Biochemist: The site on this GAD-like domain-containing protein from Gammaproteobacteria is rich in aromatic side chains, with charged groups among them. How does a binder cover those greasy rings while keeping its polar atoms satisfied?

The target sequence is: MNDEYLEFFLSKFGAPTDVVAATSEQVESYRGILPDRLLEYWQQLGFSGFQNGLFWITNPTDFEGVLESFLEETEFADYDHYHVIARSAYGELYLWGEKTGYSLSIIPHLNWIKTNKGSESDIAKGNQDVA

The starting 85-residue minibinder is: GYYNFSKEEWKKILENPEERKKFIEELSKMSPEERAKVYENMVKNLSPEEFVKFFKSSDDKLGQRFALEVMLMYLIDPEKFFKNQ

The predicted pose of the binder on its target:
Amino acid sequence: MNDEYLEFFLSKFGAPTDVVAATSEQVESYRGILPDRLLEYWQQLGFSGFQNGLFWITNPTDFEGVLESFLEETEFADYDHYHVIARSAYGELYLWGEKTGYSLSIIPHLNWIKTNKGSESDIAKGNQDVA
Amino acid sequence: GYYNFSKEEWKKILENPEERKKFIEELSKMSPEERAKVYENMVKNLSPEEFVKFFKSSDDKLGQRFALEVMLMYLIDPEKFFKNQ
Repeated sequence: MNDEYLEFFLSKFGAPTDVVAATSEQVESYRGILPDRLLEYWQQLGFSGFQNGLFWITNPTDFEGVLESFLEETEFADYDHYHVIARSAYGELYLWGEKTGYSLSIIPHLNWIKTNKGSESDIAKGNQDVA
Repeated sequence: GYYNFSKEEWKKILENPEERKKFIEELSKMSPEERAKVYENMVKNLSPEEFVKFFKSSDDKLGQRFALEVMLMYLIDPEKFFKNQ
């Protein structure tokens, strides 16, 4: 592994845990959809957790059902095609949009959507049960 | 501001729970770009263990959310966040 940034990340946050190796088929099925650097991390780290499960690199295929169900009731259902690339221990799912990049995250159990376009403080999406 | 604190200034905050709480509250008022500059300075001045300790407390869920932000930034665009690391 010759990625100085990844080596730095591992030095700060430790080795991955609960690793599920990414297959070549999985990686290539997302070629041209997700960033090449993220696909390289899948090959080197697998789908895995960090900091005792605080942060997870996710296989987007595992979250297609949850994501589709959540977004189909929102304006985002037609806005972009999103993929869950990471999640937190707190249930936040971090989304990569094919057209928009990293612009959106969701917390399904709180029915909450957060935008990351530099104006997320101006817009609350979904219900207001988060405070 | 926090973006140019010395190692000694960070350690003073780390040793004082009330100052850590204030720091976390101040982070919540910043834009993502402002927070990125603070994280860059923290990463430069703190050991891995010290850095994680700022954000990993039993009752500081806001701090843990900022630790998650740093980990995500490293994974999706580390050059943009840490290009001089």

Structural biologist: At the outset, binder helix 5 lies across the target's F9, F13, L54, F55, Y90 and Y102, with helices 4 and 6 alongside. All the structures and binding effects here are computed, and none has been measured.

Biochemist: Each trial alters the best design so far, the parent sequence. What does P48V do to the binder?

Structural biologist: It is predicted to weaken binding. P48, in helix 4, rests against the target's K12. Valine removes proline's backbone constraint, but the variant cannot be placed reliably, so the cause is unclear. Proline stays.

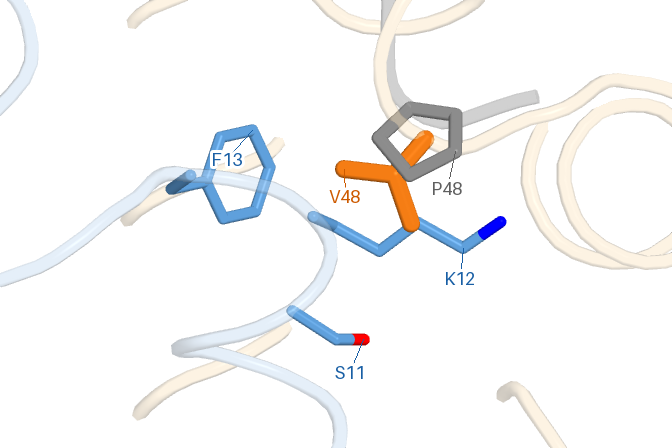
P48V overlaid on the earlier pose near target S11, K12 and F13, with the old side chain gray, the new one orange and target residues blue. The close-ups each come from a single predicted structure, whose polar contacts are dashed; the text follows the consensus of the predictions, so the two can differ.

Biochemist: What about L68S with I76F?

Structural biologist: Predicted affinity hardly moves. In helix 5, L68 touches the target's L54, F55, S88 and Y90, whereas serine hydrogen-bonds to the L54 backbone and meets Y94. Residue 76 leaves target Y102 for L38, Y41, F55 and I57, while binder L75 loses target F55. Gains and losses may cancel, and neither change is kept.

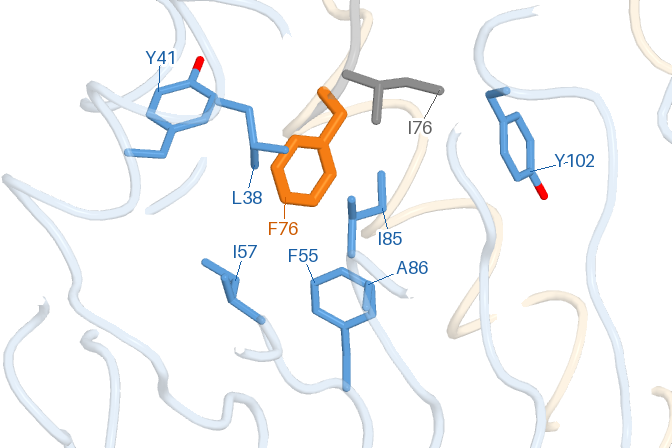
I76F among target L38, Y41, F55, I57 and Y102.

Biochemist: And F51V with L72A?

Structural biologist: The calculation disfavors that pair. Binder F51, in helix 4, covers target F13, and L72, in helix 5, sits among target F55, Y94 and Y102. Shrinking both plausibly leaves those rings poorly covered, but no dependable pose emerges and I cannot separate the two. Both are dropped.

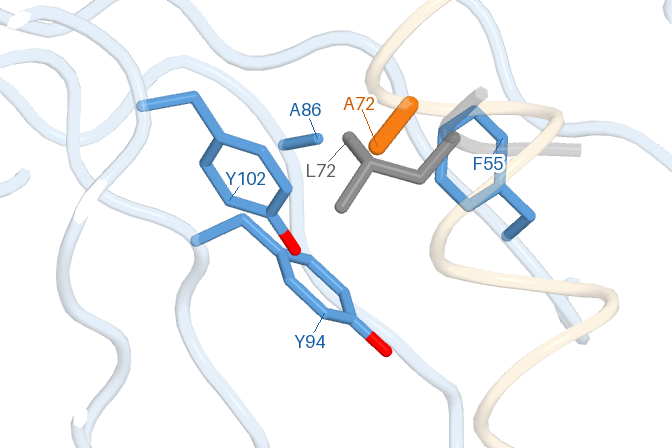
L72A beside target F55, A86, Y94 and Y102.

Biochemist: How does Q64V fare?

Structural biologist: The modelled interaction stays about level. Q64, in helix 5, leans on the target's Y90 and hydrogen-bonds to it. Valine cannot make that bond, but touches both Y90 and L54, so nonpolar contact may compensate. The parent sequence stands.

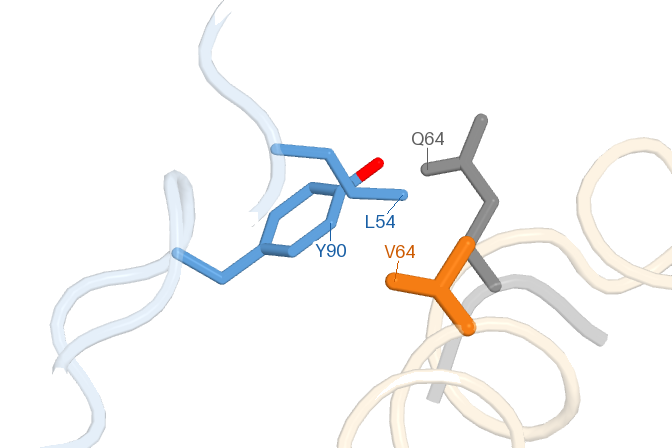
Q64V next to target L54 and Y90.

Biochemist: Suppose we take Q64R with L68A.

Structural biologist: That variant is predicted to bind more tightly. Arginine preserves the hydrogen bond to target Y90, while alanine retains only L54 from leucine's contacts. Binder M71 gains target Q51, though binder E79 loses its salt bridge to R37. A smaller residue 68 may let the helix settle better, but this trial cannot apportion credit. Both enter the parent sequence.

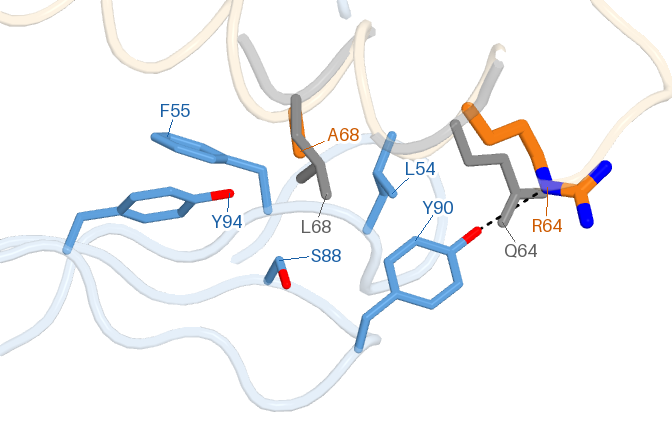
Q64R and L68A with target L54, F55, S88, Y90 and Y94.

Biochemist: What happens with M30Y and S31E?

Structural biologist: Predicted binding is essentially unchanged. These binder loop residues only graze the target, M30 at D122 and S31 at G118, and neither replacement finds a lasting partner. There seems little to lose here, and neither is retained.

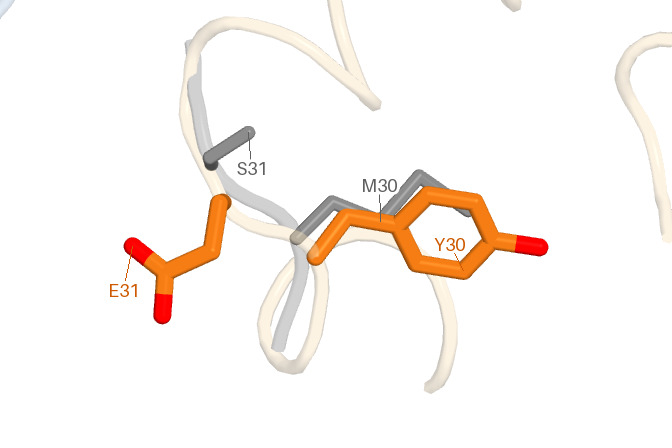
M30Y and S31E, with the old binder overlaid on the new pose and no target residue near enough to draw.

Biochemist: And K61E together with Y74L?

Structural biologist: Predicted affinity rises. Both lie in helix 5. K61 only brushes target Y90, whereas glutamate rests against it. Y74 touches target Y5, F8 and F9 and hydrogen-bonds to the Y5 backbone; leucine gives up that bond and sits against F8 and F13. The salt bridge from binder E79 to R37 also returns. A compact hydrocarbon may fit these rings better, though the changes come as a pair. Both are carried forward.

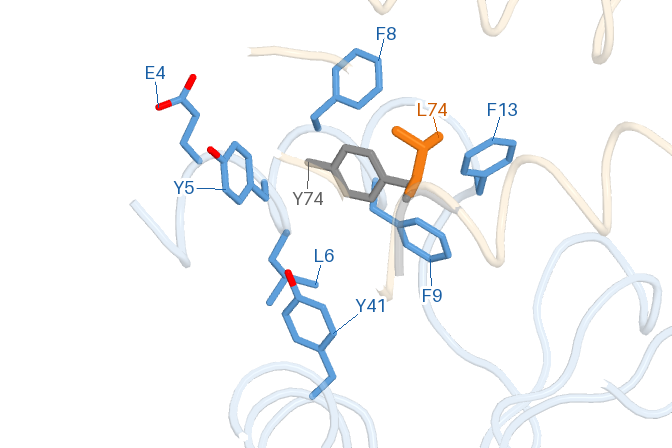
Y74L near target Y5, F8, F9 and F13.

Biochemist: What if L74Y is combined with L75K?

Structural biologist: The modelled interaction gets much weaker, with no trustworthy pose. Besides undoing the leucine contact with target F8 and F13, this puts a charge where binder L75 nestles among target F9, Y41, F55 and I57. Burying lysine there should be costly, though its share is not isolated. Both leucines stay.

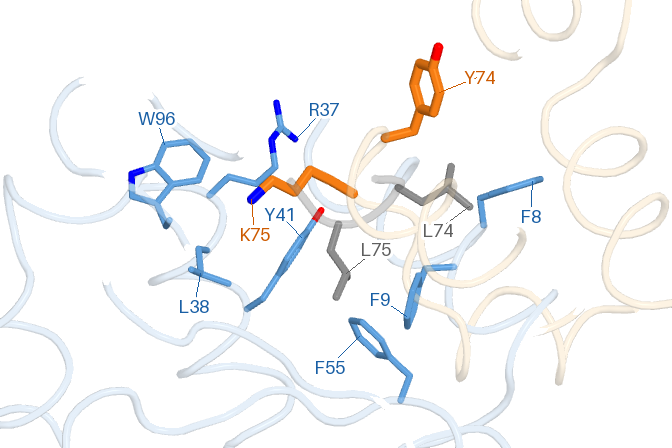
L74Y and L75K overlaid on the earlier pose, near target F8, F9, Y41 and F55.

Biochemist: How about R35A with L74M?

Structural biologist: The calculation strongly disfavors it, and the binder's placement is uncertain. R35, in helix 3, has no persistent target partner, though it could support the binder's fold. Methionine is greasy but more flexible than leucine, and might fit target F8 and F13 less well. Either could be responsible, and neither is kept.

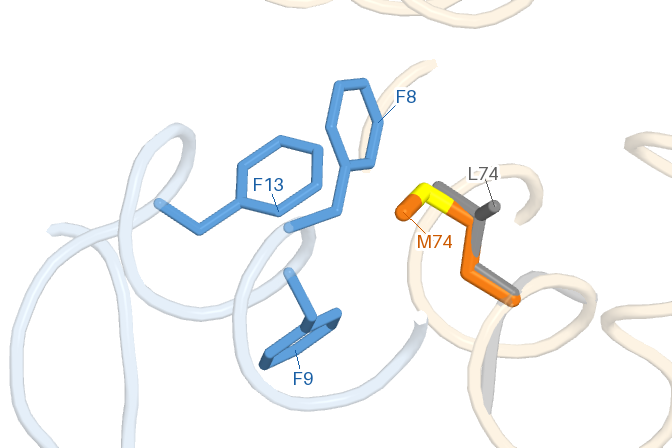
L74M beside target F8, F9 and F13.

Biochemist: And R35Y with R64E?

Structural biologist: This variant is predicted to bind far more weakly, again without a reliable pose. Binder R64 lies against target L54 and Y90 and hydrogen-bonds to Y90; glutamate shortens the side chain and reverses its charge. That might explain it, but R35 is replaced here too, so I cannot single out position 64. Both arginines remain.

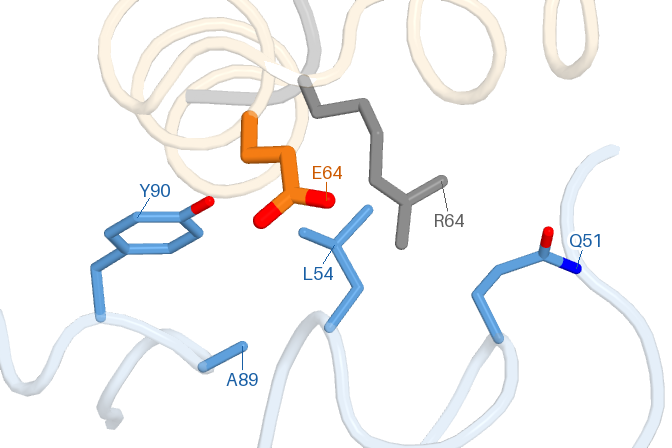
R64E near target Q51, L54, A89 and Y90.

Biochemist: What does E61K do alone?

Structural biologist: It makes no clear difference to predicted affinity. The contact with target Y90 fades to a glancing one, apparently at little cost. Since this undoes half of the K61E and Y74L pair, it points to L74 as the main source of that gain. E61 stays.

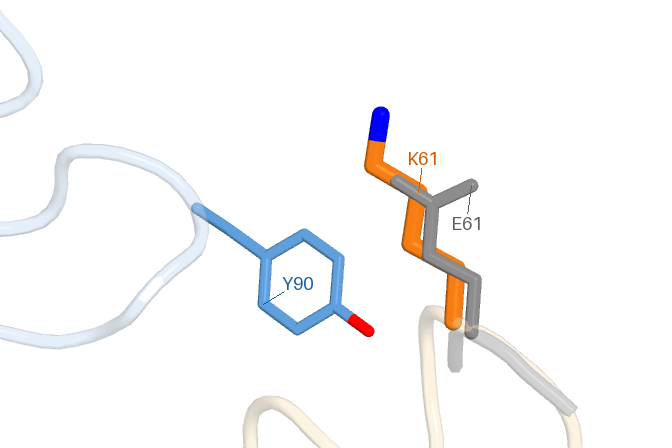
E61K beside target Y90.

Biochemist: And E61F?

Structural biologist: The calculation is indifferent. Phenylalanine meets target Y90, as glutamate does. Binder S31 and E33 pick up target N116, and P32 picks up Y102, while L74 loses F8. With acidic, basic and aromatic residues faring alike, position 61 looks permissive. The parent sequence is unchanged.

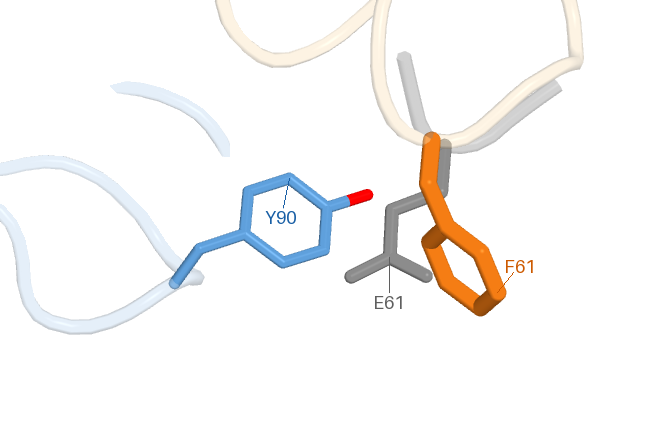
E61F beside target Y90.

Biochemist: What about R64W?

Structural biologist: Predicted affinity falls. Tryptophan keeps target L54 but loses Y90, hydrogen bond included. The binder shifts, with V52 leaving target F8 and K12, and K56 losing its bond to the K12 backbone. Valine is tolerated earlier without bonding to Y90, so I suspect the bulky ring more than the missing bond. Arginine stays.

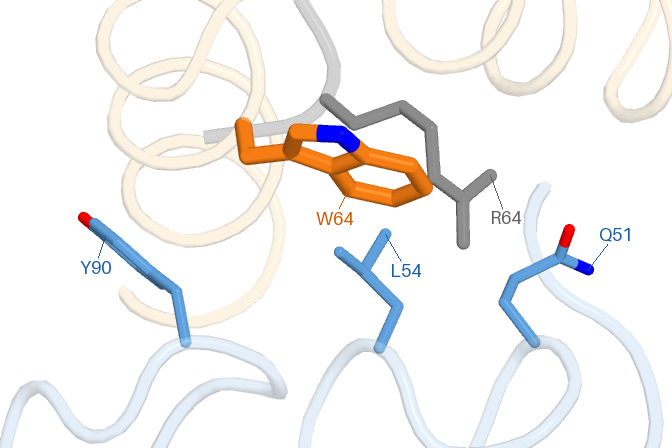
R64W with target Q51, L54 and Y90.

Biochemist: Suppose E61K comes with A68L.

Structural biologist: That is predicted to weaken binding sharply. K61 has no stable contact, while leucine regains target F55, S88 and Y90 alongside L54, and the pose moves. Because E61K alone is neutral, leucine is the likely cause in this background. It touches more of the target, yet may prop the helix out of position. Neither change is adopted.

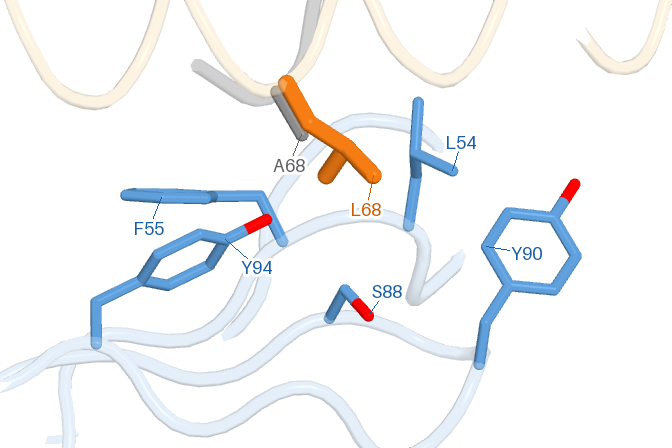
A68L among target L54, F55, S88, Y90 and Y94.

Biochemist: How does K56R compare?

Structural biologist: Modelled binding holds roughly steady. K56, in helix 4, touches target K12 and F13 and hydrogen-bonds to the K12 backbone. Arginine instead brings its positive charge close to that of K12. Those contacts don't explain the lack of a penalty. Lysine is retained.

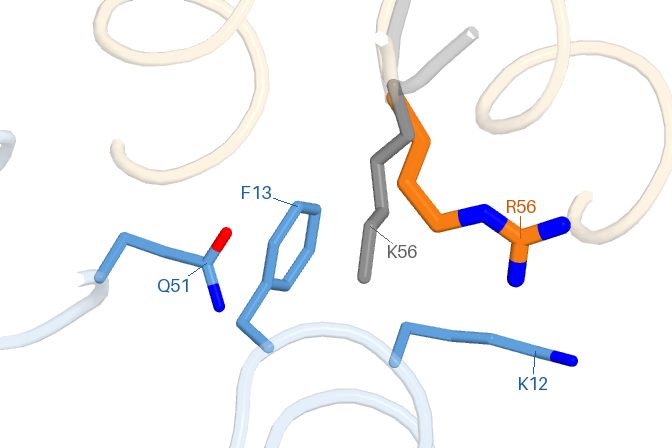
K56R near target K12, F13 and Q51.

Biochemist: And E33A with R64K?

Structural biologist: Predicted affinity is much the same. Residue 33, in helix 3, trades target G118 for N116. K64 still lies against target Y90, without the hydrogen bond or the L54 contact, and binder L74 loses F8. This again suggests that the bond is dispensable. Neither change is taken up.

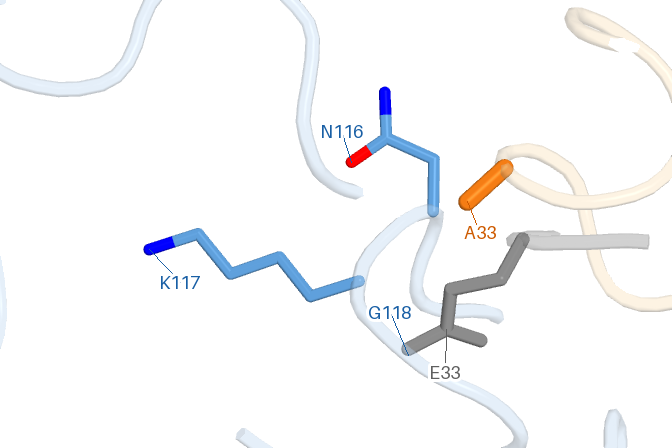
E33A near target N116, K117 and G118, with the old binder overlaid on the new pose.

Biochemist: What does P48V do in the current parent sequence?

Structural biologist: Here the modelled interaction gets much stronger. Proline and valine both touch target F8, but the binder repositions. Its P32 reaches target Y102 and S103, and R65 forms a salt bridge with E92, while L74 leaves F8 and I76 leaves Y102. Replacing proline may let helix 4 adjust. The same change is disfavored in the starting design, where P48 faces K12, so its value evidently depends on context. V48 joins the parent sequence.

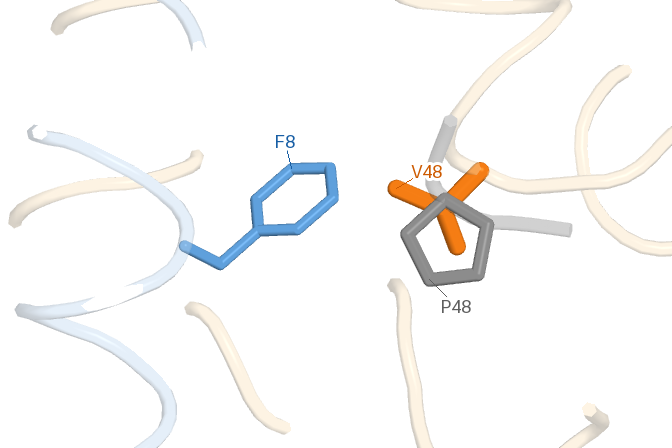
P48V against target F8.

Biochemist: What about P78F with E79L?

Structural biologist: Predicted affinity falls steeply. In helix 6, both original residues touch target Y5, and E79 forms a salt bridge with R37. Phenylalanine keeps proline's Y5 and R37 contacts and adds L6, while leucine turns to L38 and W96, abandoning the bridge. The pose shifts, and binder P32 loses target Y102 and S103. The added nonpolar contact apparently cannot repay that disruption, and both changes are dropped.

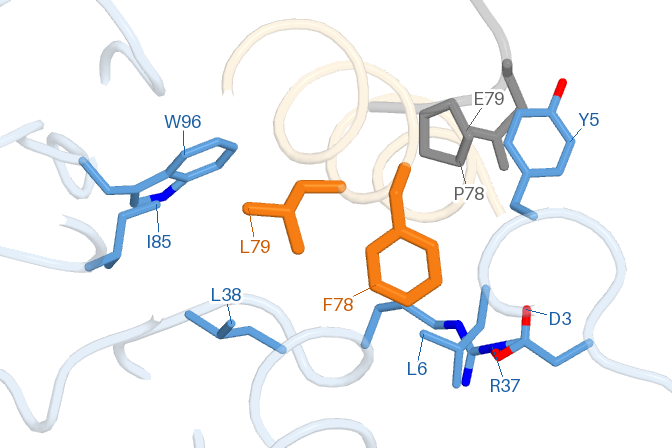
P78F and E79L near target Y5, L6, R37, L38 and W96.

Biochemist: And E69W with M73Q?

Structural biologist: The pair is predicted to bind far more weakly. Both helix 5 residues lie against target Y102, with E69 hydrogen-bonding to it. Tryptophan only skims Y94 and Y102, and glutamine scarcely reaches Y102. As the binder moves, its P32 loses Y102 and S103, and V52 loses F8. Loosening the hold on that tyrosine is a plausible cause, though neither change is isolated. E69 and M73 stay.

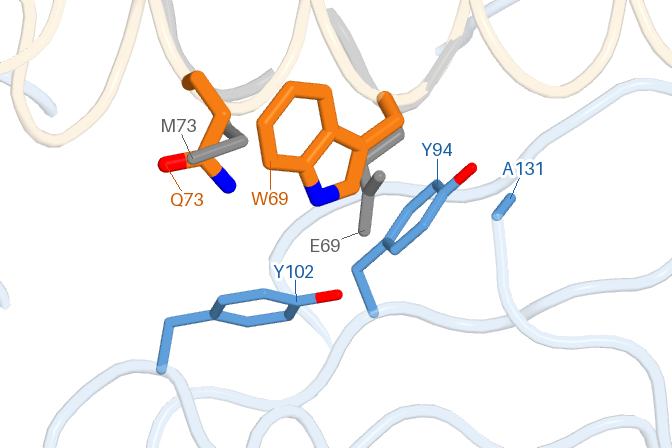
E69W and M73Q near target Y94, Y102 and A131.

Biochemist: Which design comes out best overall?

Structural biologist: The one carrying P48V, K61E, Q64R, L68A and Y74L. It is predicted to bind far more tightly than the start, and its interface is modelled with confidence.

Its sequence is: GYYNFSKEEWKKILENPEERKKFIEELSKMSPEERAKVYENMVKNLSVEEFVKFFKSSDDELGRRFAAEVMLMLLIDPEKFFKNQ

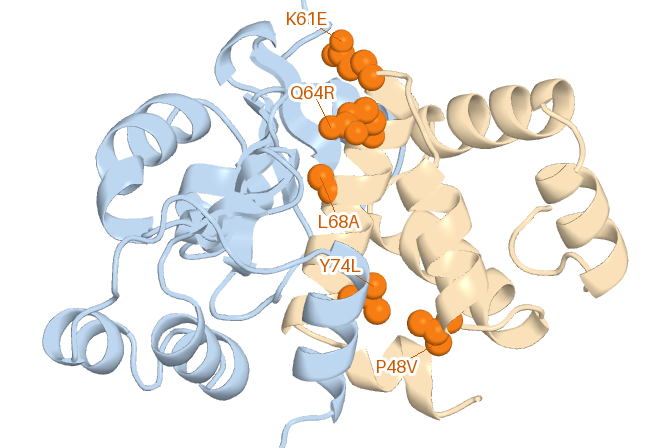
The final complex, with the target pale blue, the binder pale orange and side chains that differ from the start as orange spheres.

Biochemist: So what does this target want from a binder?

Structural biologist: The predictions favor a well-fitted nonpolar face on helix 5. Binder M71, L74 and L75 cover the target's F9, F13 and F55 region, while L72 and I76 extend toward Y94, I85 and W96. They favor a small residue at 68, opposite target L54, and leucine at 74. In helix 4, V52 meets target F8, K12 and F13, and valine at 48 is favored once the other changes are present.

Around that core, the favored design pairs binder E49 with target K12, R65 with E92 and E79 with R37. Binder E69 and M73 hold target Y102, P32 joins them, and P78 meets Y5. Arginine or lysine suits position 64, beside target Y90, and 61 is flexible.

The predictions argue against tryptophan at 64 and leucine at 68. More tentatively, since the evidence comes from paired changes, they discourage a charge at 75, shrinking 51 and 72, replacing R35, and disturbing the residues that hold target Y102 and R37. Extra bulk or contact is useful only if the binder still sits well against these rings.